# Substitutions in a minibinder against a VOC domain-containing protein

The target was a VOC domain-containing protein from Planctomycetaceae.

Target sequence: MKGIGVRHTAIVVGSMETVLPFYRDLLEMEICAEFKDSSDYVQAITDVPGANIWTVNLKFVSGASIQLQQYLSHPQEAPASKSACDRGLNHIAVEVDNIDALYEKLKASGISFHAPPTVSTDGVAKVTYCRDPEGTMIELVEMLRSS

Starting minibinder: SELRAAVETMSAMELVDLIEYFLDPATDDSEVSQQVRRAARDAGWLSGKPVKGEEALRELARKLVDIVEAH

Predicted structure:
């Protein structure tokens, strides 16, 4: 018996209205499903009595999936922002096809970056870090293929 | 079948899990897998019109089970 793969990465959000546009519009992910669920099943598997969860499942063109969830039943204050050295779940790395253009698009939309996209020492990738609107750390990576 | 009956009582989250199971890109590129992917796209899955709400998810899940069990 074994783990087979990562089915999705889930991000619990305080406001779907605030966060969804980053993934849908700025990263151009496609939504495959949107629903609310307050079933006994959901409450049992999360161990959150009374859970009522608004879920939006999104996919990249690769098929990799992000699941955004807002607990309508359990509104919460935003957690403290994490630094890159903080323990636990840290970031999601997203491969992109034009990191310089995406960087400019995200900056124009108010997304902050520590530094502009930077070519790795061995020249094979260009990388930067940003955060979604609620502080989830996103690494952007363009693989630089030789011509 | 037991799976067909189960689809009628699944929660929205369970229905999505089942749909994703049938659409797993690690599955082979058989005729069944192609029919499953076509049915999902026709329902809106990754076609720019998301599948919204539990009943729409249940309808898709029913169709996918029918395709899989016919083979």

All structures and binding effects here were predicted by computation, not measured.

## Step 1: E20R+L57R

Binder E20, in helix 2, formed a salt bridge with target R7, and binder L57, in helix 4, rested against target F35. The predicted outcome of E20R+L57R was a large loss of binding, so the starting design remained the incumbent, the best so far. No reliable pose emerged. Charge repulsion at 20 or a charge replacing a hydrophobic contact at 57 could have been responsible.

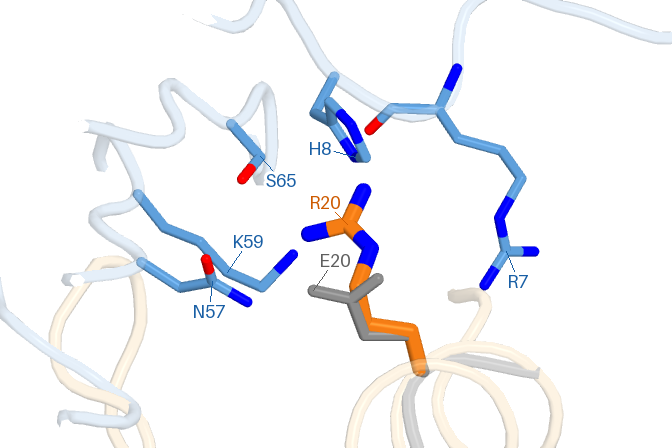
E20R overlaid on the earlier pose, with the old side chain gray, the new one orange, and target residues including R7, N57 and K59 blue. Dashes in these pictures mark polar contacts in a single prediction; the text goes by what most predictions agree on, which may be fewer bonds.

## Step 2: S11Y+V16W

Binder loop residue S11 grazed target D37, S39 and Y41, while V16 in binder helix 2 touched target F35. For S11Y+V16W, expected binding was on par with the incumbent's, and neither substitution was kept. Y11 met target S39, and W16 covered target C32, A33, F35 and N57. Binder W45 lost target C32 and A33, suggesting that one tryptophan merely displaced another.

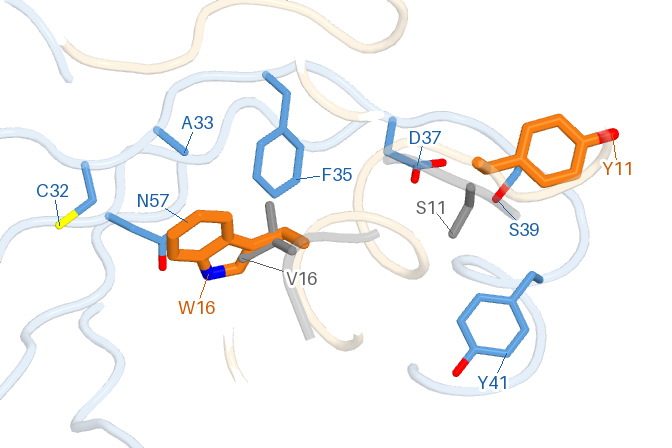
V16W and S11Y with target C32, A33, F35, S39 and N57.

## Step 3: S11A+E14K

S11A+E14K removed the hydroxyl from lightly engaged binder S11 and reversed the charge of binder E14, which lay against target Y41 from helix 2. Modelled binding moved sharply downward, and the incumbent stayed. The variant could not be placed confidently, though charge reversal seemed the more disruptive change.

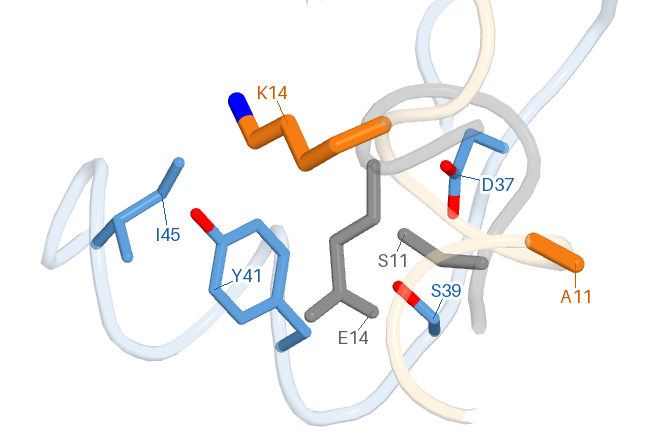
S11A and E14K overlaid on the earlier pose, near target D37, S39 and Y41.

## Step 4: E20Y+V51P

Binder E20 paired with target R7, and binder loop residue V51 shared backbone hydrogen bonds with target C32 and E34. The computed verdict on E20Y+V51P was a loss, and the pair was dropped. There was no dependable pose, but proline lacks an amide hydrogen and may have broken the backbone pairing.

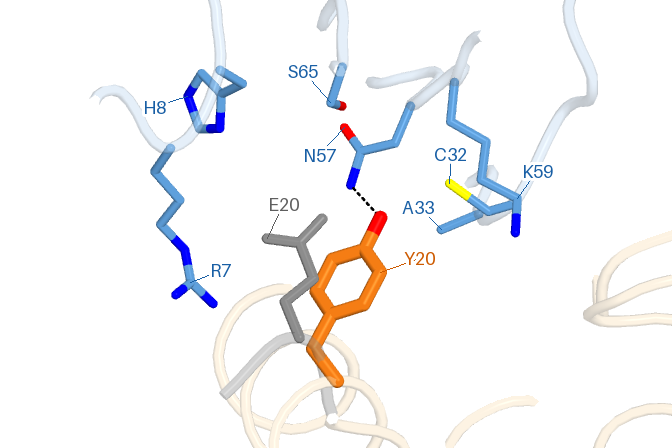
E20Y with target R7, N57 and K59.

## Step 5: S11N

S11N placed an amide where the binder's serine skimmed target D37, S39 and Y41. Predicted affinity was compromised, so serine stayed. With the pose uncertain, no contacts explained the loss.

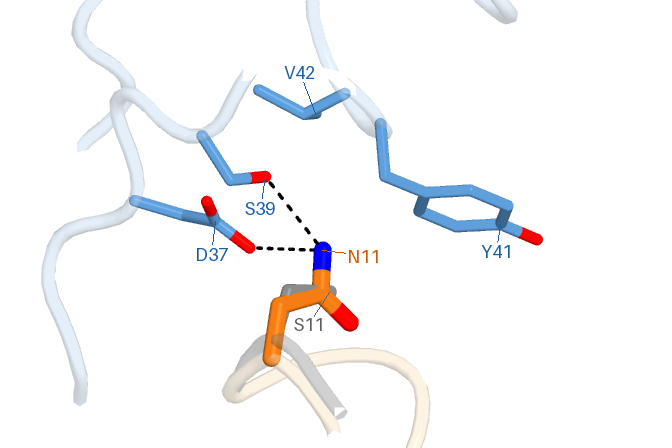
S11N with target D37, S39 and Y41.

## Step 6: V16N

V16N put a polar side chain where the binder's valine met target F35. The variant was predicted to bind better and became the incumbent. N16 kept that contact and added a hydrogen bond to target N57, while binder L46, P50 and V51 gained packing. The amide probably suited a site with both aromatic and polar neighbours.

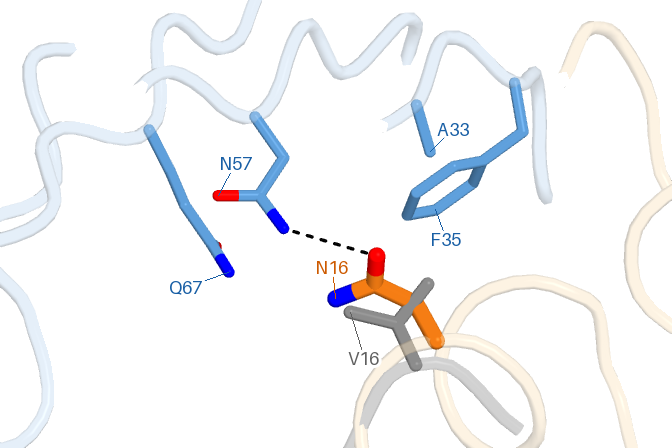
V16N with target F35 and N57.

## Step 7: S11Y+E14K

In the new incumbent, S11 hydrogen-bonded to target D37 and E14 still touched target Y41. The modelled outcome of S11Y+E14K was a large loss of binding, with no trustworthy pose, and the pair was discarded. Both variants containing E14K had fared badly, whereas S11Y had appeared in a neutral pair. This implicated the lysine without isolating it.

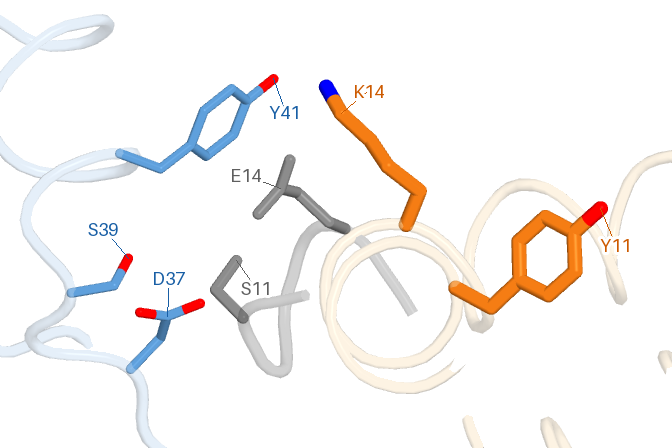
E14K and S11Y overlaid on the earlier pose, near target D37, S39 and Y41.

## Step 8: Y21D+P50G

Y21 in binder helix 2 hardly reached target R7, and binder loop residue P50 sat against target I31 and A33. For Y21D+P50G, expected binding was stronger than the incumbent's, and both were carried forward. D21 formed a salt bridge with target R7 and G50 a backbone hydrogen bond with target I31, although binder L46 lost its packing. Charge pairing, a more flexible loop or both could have supplied the gain.

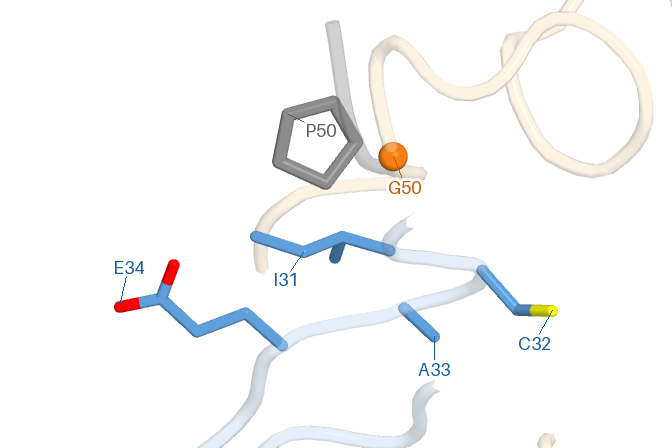
P50G with target I31, C32, A33 and E34.

## Step 9: E20D+L57F

Binder E20 now engaged target R7 and hydrogen-bonded to target N57, while binder L57 touched target F35. After E20D+L57F, modelled binding fell steeply, and the incumbent stood. The shorter D20 lost both polar interactions, apparently for lack of reach, and F57 contacted target A33 and F35. Either change could have been costly.

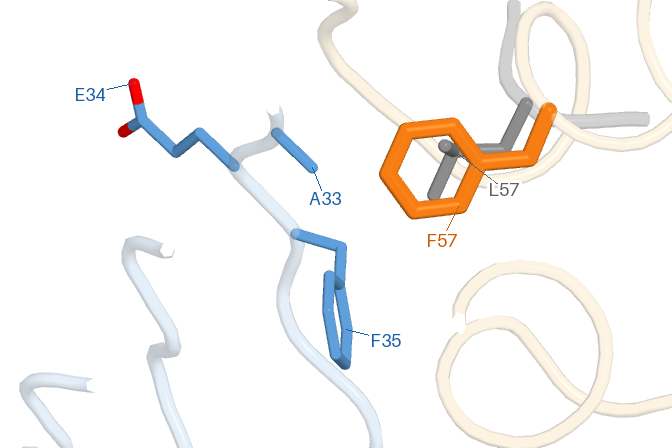
L57F with target A33, E34 and F35.

## Step 10: L57F

L57F alone enlarged the binder leucine beside target F35. The computed verdict was a large loss, so leucine stayed. F57 again touched target A33 and F35, and binder K52 gained contact with target E34. Added contacts did not explain the loss; perhaps the rigid ring fitted poorly. L57F could thus account for the preceding result, leaving the cost of E20D unknown.

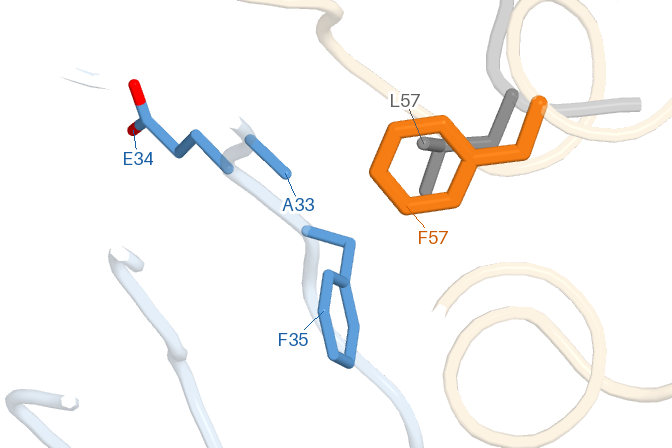
L57F beside target A33, E34 and F35.

## Step 11: G50V

G50V added a branched side chain to the binder glycine whose backbone bonded to target I31. Predicted affinity was essentially unaltered, and glycine was retained. V50 packed against target I31, A33 and E34, and binder E20 switched its salt bridge from target R7 to target K59. New packing plausibly offset the lost hydrogen bond.

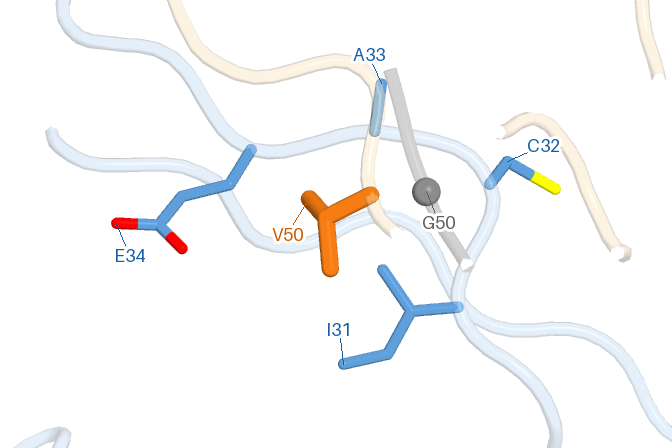
G50V with target I31, A33 and E34.

## Step 12: E20R+L46M

Binder E20 held target R7 and N57, while binder loop residue L46 only brushed target E30 and K59. The E20R+L46M variant was predicted to bind about equally and was not adopted. R20 sat near the like charge of target R7 but hydrogen-bonded to target H8. M46 contacted target E30, C32 and K59 and took over binder G50's backbone bond to target I31. These gains may have balanced the repulsion.

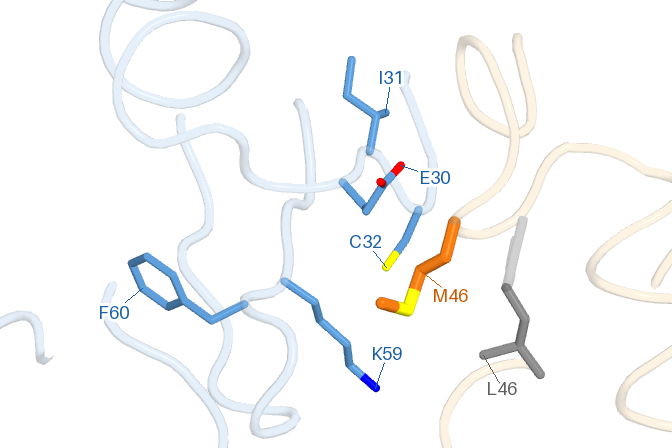
L46M with target E30, I31, C32 and K59.

## Step 13: E20Y+L46Q

E20Y+L46Q replaced the same binder residues, the glutamate at target R7 and N57 and the leucine near target E30 and K59. The predicted outcome was no real change in binding, and the incumbent remained. Y20 lay against target R7 and K59, while Q46 made the same contacts as the methionine had. A closer-fitting loop may again have compensated for the missing salt bridge.

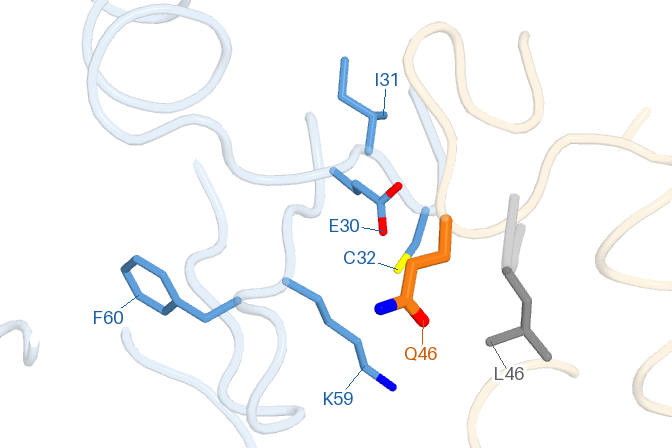
L46Q with target E30, I31, C32 and K59.

## Step 14: S11N+L46P

Binder S11 hydrogen-bonded to target D37, and binder L46 remained loosely near target E30 and K59. S11N+L46P was expected to bind more strongly and became the incumbent. N11 packed against target D37, S39 and Y41, hydrogen-bonding to that serine. P46 met target E30 and C32, and the backbone bond to target I31 passed from binder G50 to S47. Proline may have steadied the loop. S11N alone had fared worse, but in a different background, so the credit could not be divided.

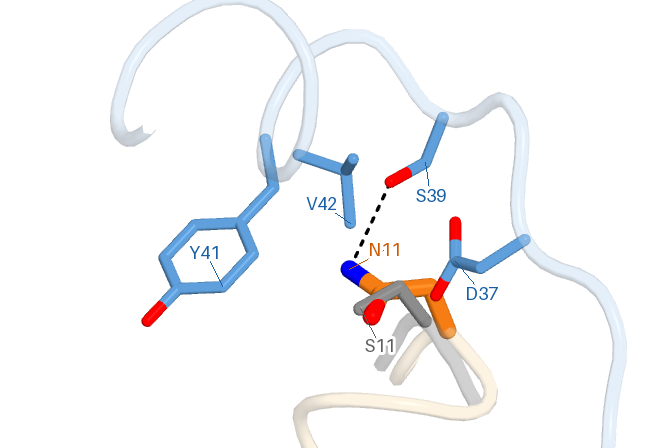
S11N beside target D37, S39 and Y41.

## Step 15: F22L+T27S

Neither binder F22, in helix 2, nor binder T27, in a loop, had a lasting target contact. After F22L+T27S, modelled binding moved neither up nor down, and the pair was left out. The replacements also stayed off the interface, which probably explained the result.

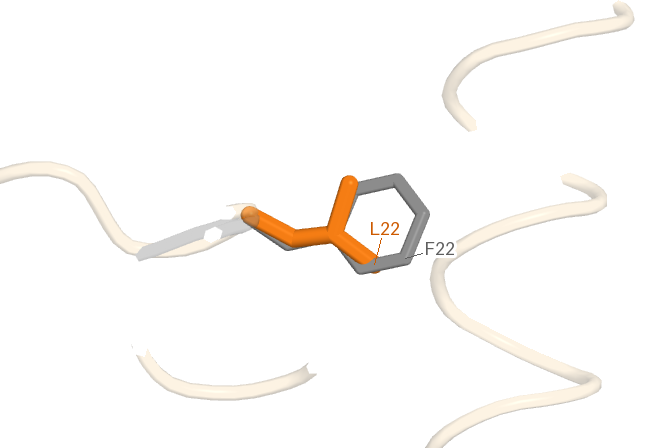
F22L, with no target residue close enough to draw.

## Step 16: T9G

T9G removed a side chain in binder helix 1 that made no consistent target contact. The computed verdict was neutral, and threonine stayed. Glycine made no steady contact either, and its tendency to loosen helices had no evident effect.

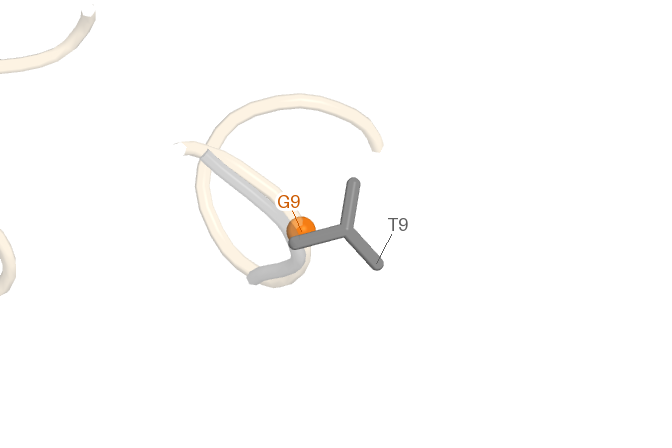
T9G, with no target residue nearby.

## Step 17: N16T+S47K

Binder N16 touched target F35 and hydrogen-bonded to target N57, while binder loop residue S47 paired with the backbone of target I31. Predicted affinity for N16T+S47K was severely compromised, and both were rejected. T16 kept the aromatic contact, but both hydrogen bonds vanished, as did one from binder A12 to target D37. Losing these polar links was the likely cause, though neither substitution was isolated.

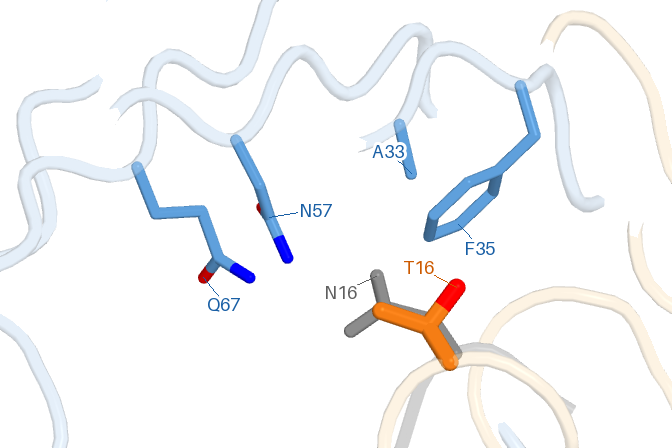
N16T with target F35 and N57.

## Step 18: S47H+G50P

Binder S47 bonded to the backbone of target I31, while binder G50 now only skirted target I31, C32 and A33. The S47H+G50P variant was predicted to bind far worse and was set aside. H47 touched target E30 and P50 touched target I31, but the backbone bond was gone, and binder M13 lost target F35. A bulkier residue at 47 or a stiffer one at 50 may have misaligned the loop.

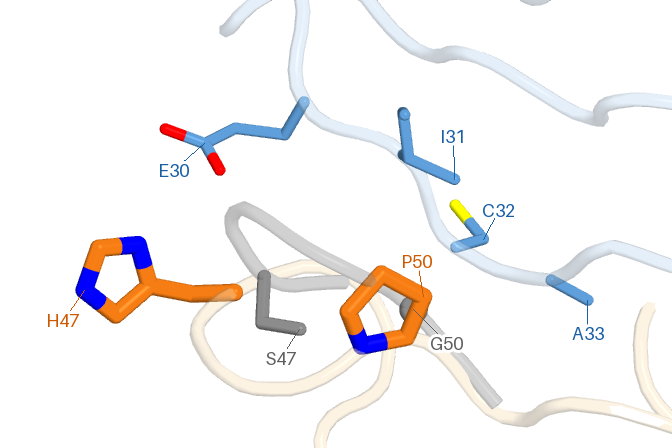
G50P and S47H with target E30, I31, C32 and A33.

## Step 19: A5R+T27S

Binder A5, in helix 1, and binder loop residue T27 both lacked stable target contacts. The predicted outcome of A5R+T27S was no real change in binding, and the incumbent was kept. Neither new residue engaged the target, the likely reason for the flat result.

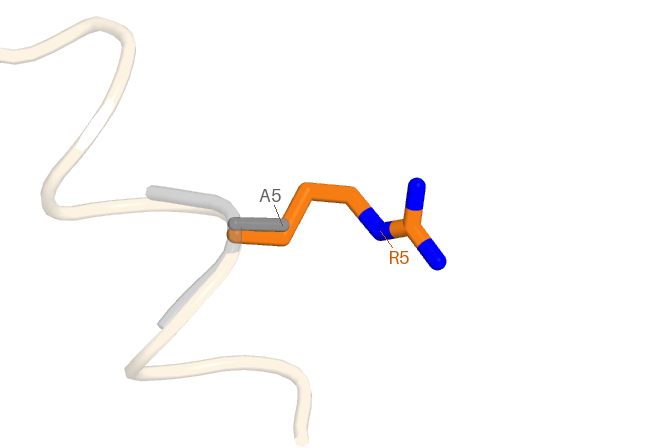
A5R, with no target residue within drawing range.

## The resulting design

The best design carried S11N+V16N+Y21D+L46P+P50G. It was predicted to bind far better than the start, with a confidently modelled interface.

Final sequence: SELRAAVETMNAMELNDLIEDFLDPATDDSEVSQQVRRAARDAGWPSGKGVKGEEALRELARKLVDIVEAH

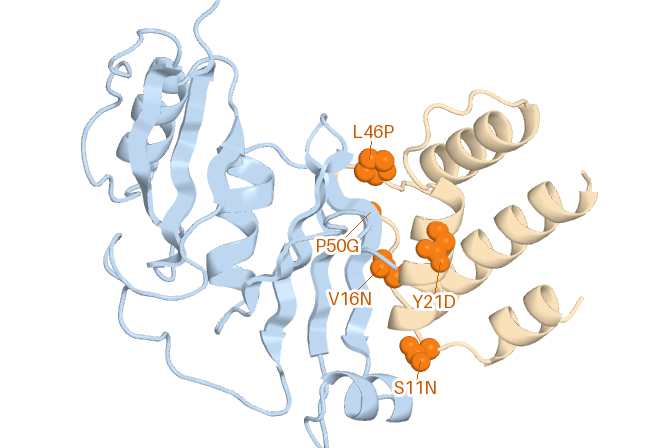
The final complex, with the target pale blue, the binder pale orange and side chains that differ from the start as orange spheres.

## What this target wants from a binder

The predictions favored hydrophobic packing around target F35 by binder A12, M13 and L57, with the first two also making backbone hydrogen bonds to target D37. Nearby, they favored asparagine at binder 16 to reach target N57, and retaining binder E14 against target Y41. Acidic side chains at binder 20 and 21 paired with target R7, although 20 was replaceable when 46 changed too. Asparagine at binder 11 was favored only in the step that also introduced P46.

Along target residues 30 to 34, the predictions favored backbone pairing through binder S47, V51 and G53, supported by packing from binder W45 and P46, with glycine or valine at 50.

They argued against phenylalanine at binder 57 and, less directly because the evidence came from pairs, against L57R, E14K, V51P, N16T, bulky residues at 47 and a return to proline at 50. Substitutions off the interface, at binder 5, 9, 22 and 27, offered no predicted benefit.